Biochemist: The target is an IPExxxVDY family protein from a Bacteroidales bacterium: MAKKISLKLGYESPFTVFSVFTSEKEYRLAWLINQQLGIELKRIADYSHYFSESQSGYFPIYRHHYKQYRMQMFLLGNKGEEGPIVNSSPVPDFLILFWNRSGLFDLKQFQKDVKKIQQVQTLVELNQKTLAKHEDFFYGLEYFLTEQKVI

The starting minibinder is: SEEEEIRAAIARLRRFFEESGTNLEAAYRAAEKEGLSIEGFSAARLRRYRSGKELEFVRRKILARLEAQ

A model of the two together, with the target as the first chain:
């Protein structure tokens, strides 16, 4: 009789992630965030997301480098013709991702500032358990960003 | 002991991924046939990675997670 062993391996994402709800287009949202936070989100090559072996889509992604914190910030479109990357209820319009977030970065002030943007309806941080449910996406995203030499 | 069983299971899983090259789906399915699984993993989802470089990147991430235990 074979024993079944199911391992609980911790997944500690290198990303801190927020869901963003808005009716704005990606280029307008990036501009609004830049004005509000005084940063420079710049568009990079579209993220190629594979839902399966035969289903893929391209998603706009913007990047700002926080040199002081050795941290990267990304704004990523979540919705595309082949479906959303993160398919939660409700489905986010965009994701804001921090790679290698510094503990010195004032995350509460960041959230307060983004919420001042009239066009941003909701900003919600995803917890680590939710991030773990999408580890396959985060592995692929991390690979893409490494290939773009932005992390 | 339970700790010894978990450590042995981790070592067996490591071997499956170390020996698979980039065929992550096949490695994980082989582990499942031996009664080993990782909570949240799906063999089907491991097929989504498209290139040998991406598969090798993901393989290294999985092995690092197993070694961190």
């Amino acid at each position: 009789m074979a024993k079944k062993i199911s391992l609980k391996l911790g997944y500690e994402s290198p990303f801190t992630v927020f869901s963003v709800f808005t009716s704005e287009k990606e280029y307008r949202l990036a501009w609004l965030i830049n004005q509000q936070l005084g940063i420079e989100l710049k568009r990079i090559a579209d993220y190629s997301h594979y839902f399966s072996e035969s289903q893929s889509g391209y998603f706009p992604i913007y990047r700002h480098h926080y040199k002081q914190y050795r941290m990267q910030m990304f704004l990523l479109g979540n919705k595309g013709e082949e479906g959303p990357i993160v398919n939660s209820s409700p489905v986010p319009d965009f994701l804001i991702l921090f790679w290698n977030r510094s503990g010195l970065f004032d995350l509460k002030q960041f959230q307060k500032d983004v919420k001042k943007i009239q066009q941003v309806q909701t900003l919600v941080e995803l917890n680590q358990k939710t991030l773990a449910k999408h580890e396959d996406f985060f592995y692929g995203l991390e690979y893409f960003l490494t290939e773009q030499k932005v992390i | 002991s339970e700790e010894e069983e978990i450590r042995a299971a981790i070592a067996r899983l490591r071997r499956f991924f170390e020996e698979s090259g980039t065929n992550l789906e096949a490695a994980y399915r082989a582990a499942e046939k031996e009664g080993l699984s990782i909570e949240g993993f799906s063999a089907a989802r491991l097929r989504r990675y498209r290139s040998g470089k991406e598969l090798e990147f993901v393989r290294r991430k999985i092995l690092a997670r197993l070694e961190a235990q």

Structural biologist: All structures and binding effects here are computed predictions rather than measurements.

Biochemist: What does the binder swap E39->M do?

Structural biologist: Predicted binding is stronger, and this mutant becomes the current lead. Methionine keeps this loop position's backbone hydrogen bond to target L7 and its contact with K8, while also resting against S6 and L7. An uncharged side chain may fit along that strand more easily.

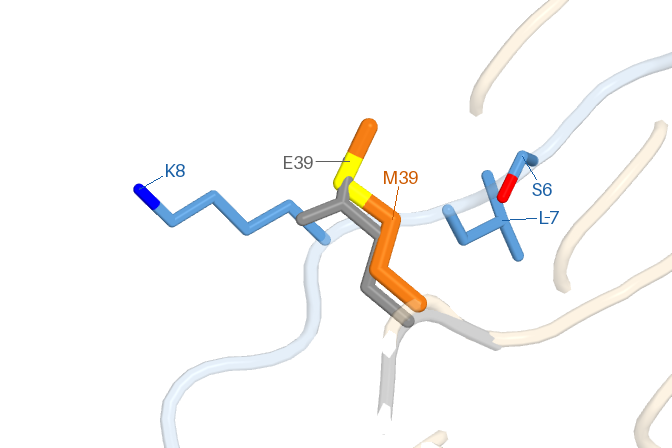
Binder E39->M, with the old side chain gray, the new one orange, and target S6, L7 and K8 blue. Throughout, dashed lines are the polar contacts of just the one model drawn; the text counts only contacts that most of the models share.

Biochemist: And K53->W, in the binder's fourth helix?

Structural biologist: Predicted affinity falls sharply. Both side chains lie against target Y143, but only lysine forms a salt bridge with E147, so that charge pair probably matters.

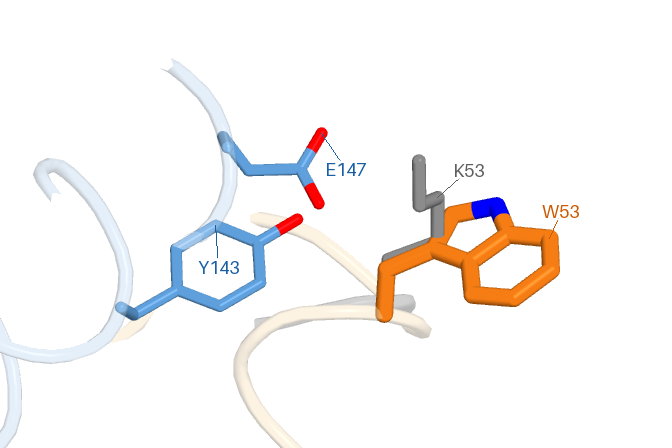
Binder K53->W beside target Y143 and E147.

Biochemist: How about I38->W in the binder's strand, with R65->K in its fourth helix?

Structural biologist: The pair is predicted to be beneficial, and both join the current lead. Tryptophan reaches target L7 as well as L9, plausibly covering more hydrophobic surface. Lysine keeps the salt bridge to target E135 but gives up arginine's hydrogen bonds to L9 and Y139. Neither swap can be credited alone.

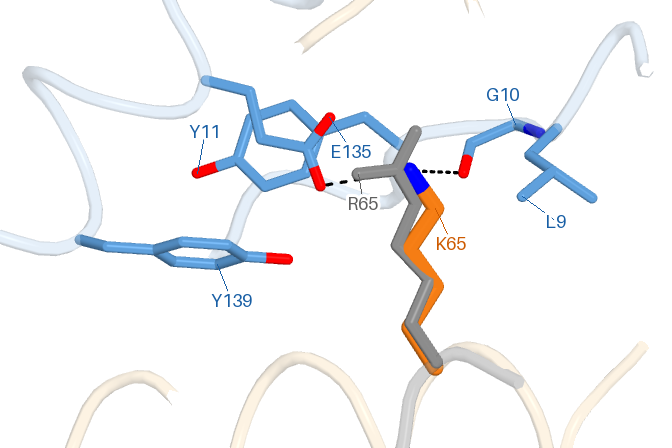
Binder R65->K among target L9, G10, Y11, E135 and Y139.

Biochemist: What comes of I6->R in the binder's first helix, plus M39->F?

Structural biologist: Predicted affinity rises, making this the current lead. Isoleucine only grazes target L7, whereas arginine hydrogen-bonds to the backbone of K8. Binder M39 has little contact in the preceding lead's model, while F39 makes the backbone bond to target L7 and leans on K8. Either swap could supply the gain.

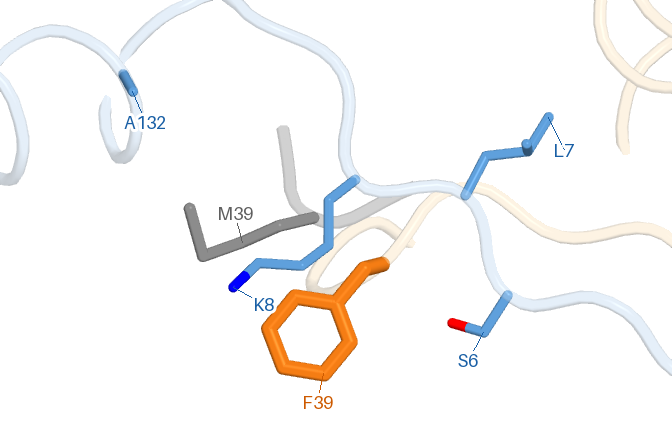
Binder M39->F near target S6, L7, K8 and A132.

Biochemist: What about L36->A in the binder's strand?

Structural biologist: Predicted binding is much weaker. Leucine nestles against target I5 and L7, while alanine makes no lasting contact, and binder A9 also loses target I5. A methyl group seems too small to fill out this hydrophobic cluster.

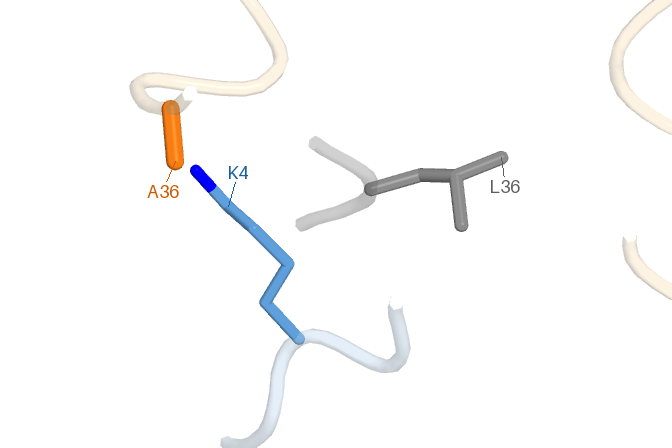
Binder L36->A near target K4, with the old binder laid onto the new pose.

Biochemist: Suppose the binder takes R6->I and S37->I.

Structural biologist: That mutant is far inferior by the score. Binder position 6 loses its hydrogen bond to target K8, which may contribute. Strand position 37 keeps its backbone bonds to target I5 and L7, so its contacts reveal no penalty.

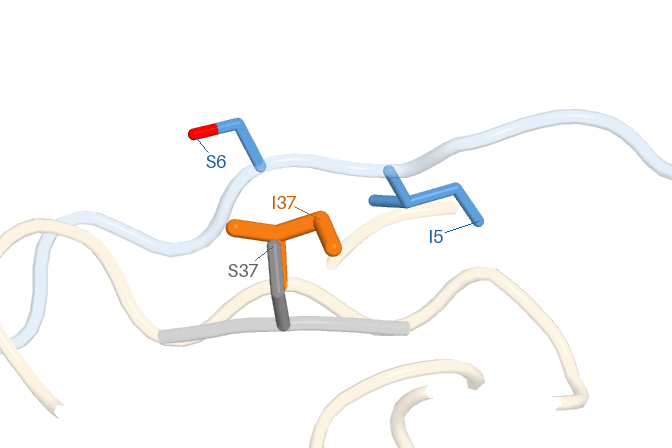
Binder S37->I beside target I5 and S6.

Biochemist: And R48->Y in a binder loop, with L66->E in the fourth helix?

Structural biologist: Together they are predicted to be strongly deleterious. In the current lead, R48 touches target Y50 and pairs with D136, while L66 meets target L9. The mutant cannot be placed reliably, so I can only infer a cost from removing a salt bridge and putting charge at a hydrophobic contact.

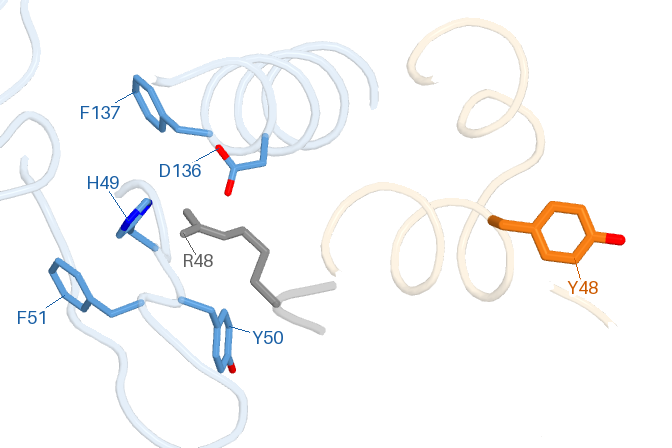
Binder R48->Y laid onto the earlier pose, near target Y50, F51 and D136.

Biochemist: How does the binder fare with S37->I and R48->F?

Structural biologist: Predicted affinity falls steeply. The strand pairing survives, and phenylalanine touches target F51 and D136, but a ring cannot replace the salt bridge. That loss is a plausible cause, though S37->I may share the blame.

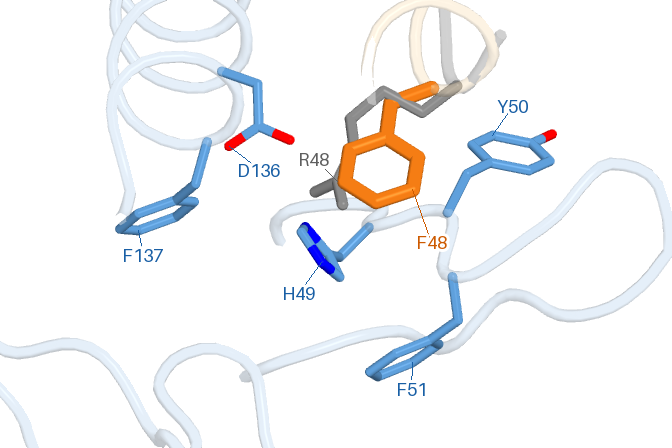
Binder R48->F near target Y50, F51 and D136.

Biochemist: What about F57->N and K65->M, both in the binder's fourth helix?

Structural biologist: Predicted binding is far weaker, and no dependable arrangement emerges. The swaps remove a ring that lies against target E142 and Y143 and a charge that pairs with target E135. Either loss could matter.

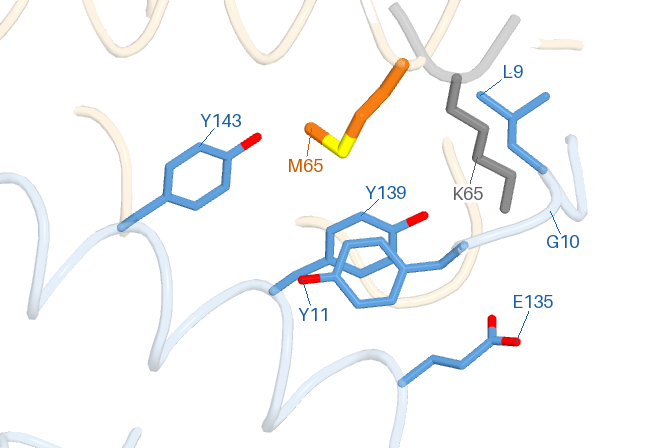
Binder K65->M near target L9, G10, E135 and Y139.

Biochemist: And E54->M in that same helix?

Structural biologist: It is markedly inferior by the score. Glutamate and methionine both contact target Y143, so the local contacts don't explain it. Binder R48 does shift, losing its packing against target D136 and bonding to the backbone of F51.

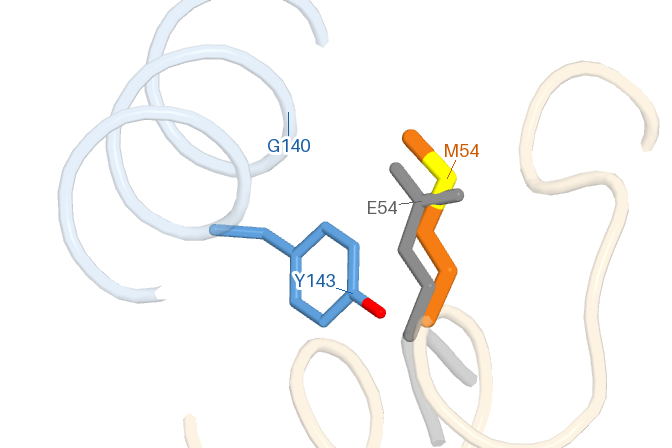
Binder E54->M beside target G140 and Y143.

Biochemist: What if R6->I and K65->R restore two of the binder's starting residues?

Structural biologist: Predicted binding is weaker. R65 keeps the salt bridge to target E135 and adds hydrogen bonds to the backbone of L9 and G10. However, binder position 6 loses its bond to target K8, and binder L66 leaves target L9. The new bonds apparently don't compensate.

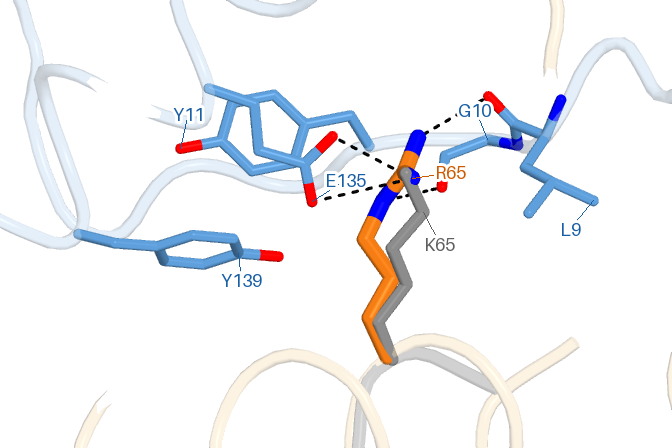
Binder K65->R among target L9, G10, Y11, E135 and Y139.

Biochemist: What does the binder swap F57->I do alone?

Structural biologist: It is predicted to be highly deleterious, and the mutant's placement is uncertain. Isoleucine is hydrophobic too, which suggests that the surface at target E142 and Y143 needs phenylalanine's size or flat shape.

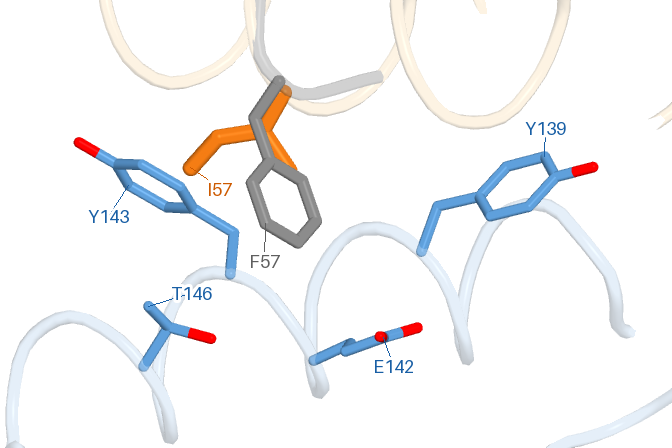
Binder F57->I laid onto the earlier pose, near target Y139, E142, Y143 and T146.

Biochemist: How about R6->F with S37->L in the binder?

Structural biologist: Predicted affinity falls. Phenylalanine trades the hydrogen bond to target K8 for contact with L7 and L9, while leucine preserves the strand pairing. Binder F41 gains contacts, but binder I10, F39 and R48 lose some, so the new packing may come at the expense of the old.

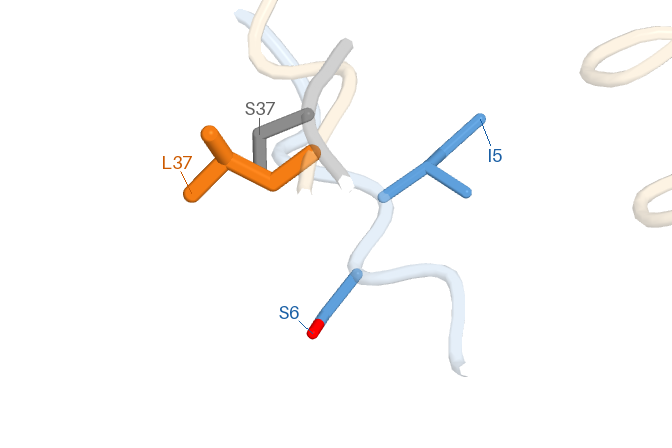
Binder S37->L beside target I5 and S6.

Biochemist: And the binder swaps L36->F and F39->W?

Structural biologist: Predicted binding is much weaker. F36 still touches target I5 and L7, and W39 still meets target K8, but its backbone bond to L7 disappears. The binder's first helix also loses contacts, perhaps because the larger rings crowd the site.

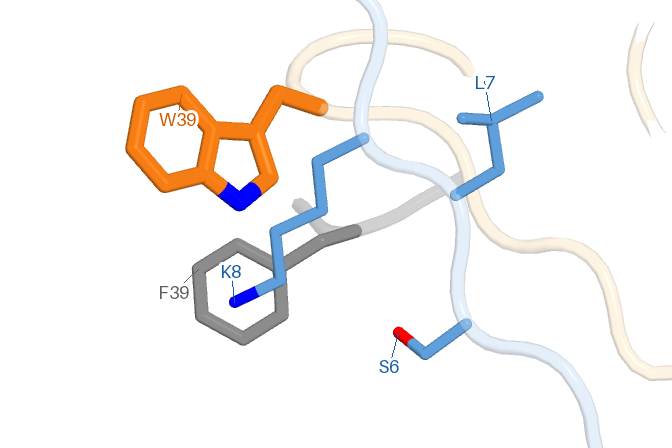
Binder F39->W beside target S6, L7 and K8.

Biochemist: What happens to the binder with S37->Q and R48->H?

Structural biologist: This mutant is far inferior by the score. Glutamine keeps the strand pairing and adds contact with target S6. Histidine settles against target Y50, F51 and S52, bonding to the F51 backbone, but abandons D136. I again suspect the missing salt bridge, though it isn't isolated.

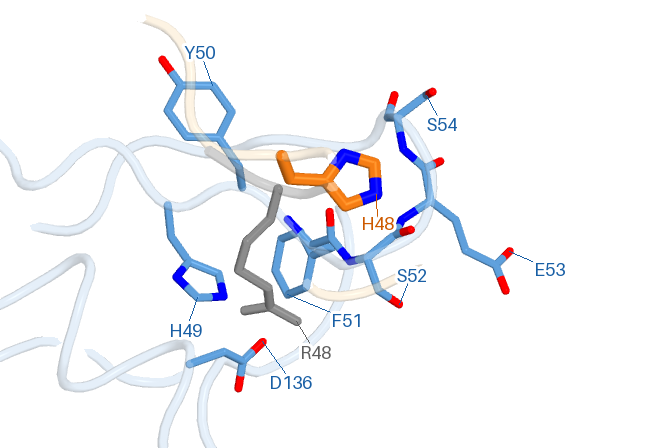
Binder R48->H near target Y50, F51, S52 and D136.

Biochemist: And L13->D, in the binder's first helix?

Structural biologist: Predicted affinity falls a long way, with no trustworthy model of the complex. Leucine only brushes target L7 and L9, so lost contact explains little. Aspartate may be costly in such nonpolar surroundings, or may destabilize the binder's helix.

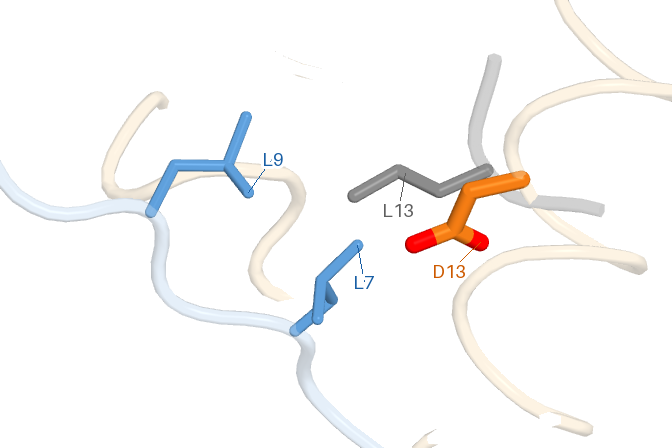
Binder L13->D near target L7 and L9.

Biochemist: Which design comes out best overall?

Structural biologist: The current lead, carrying I6->R, I38->W, E39->F and R65->K, with much stronger predicted binding than the start and a confidently modelled interface: SEEEERRAAIARLRRFFEESGTNLEAAYRAAEKEGLSWFGFSAARLRRYRSGKELEFVRRKILAKLEAQ

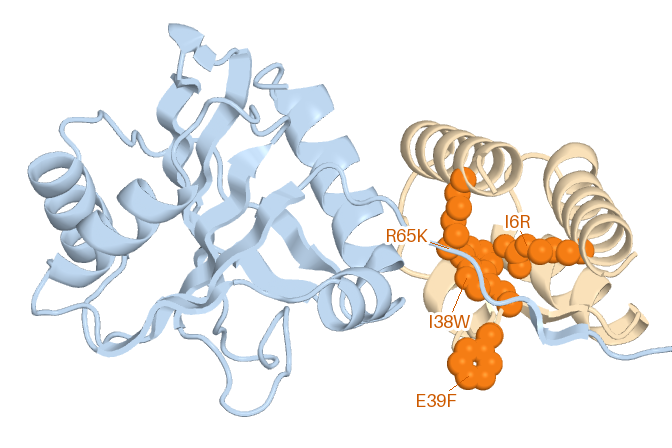
The final complex, with the target pale blue, the binder pale orange, and side chains that differ from the start as orange spheres.

Biochemist: So what does this target want from a binder?

Structural biologist: The predictions favor backbone pairing from binder positions 35, 37 and 39 to target I5 and L7, surrounded by hydrophobic side chains: leucine at 36, with W38, F39 and L66 covering target K8 and L9. Binder R6 adds a hydrogen bond to that segment's backbone.

Along the target's acidic helix, they favor positive charges: binder R45 and R48 for target D136, K53 for E147, K61 for E142 and K65 for E135. Binder F57 supplies an aromatic ring against target Y143.

They disfavor shrinking binder L36, removing the charge at 53 or the ring at 57, and placing aspartate at 13 or methionine at 54. Paired swaps also argue, less directly, for keeping binder R6, S37 and R48, and against enlarging 36 and 39 together.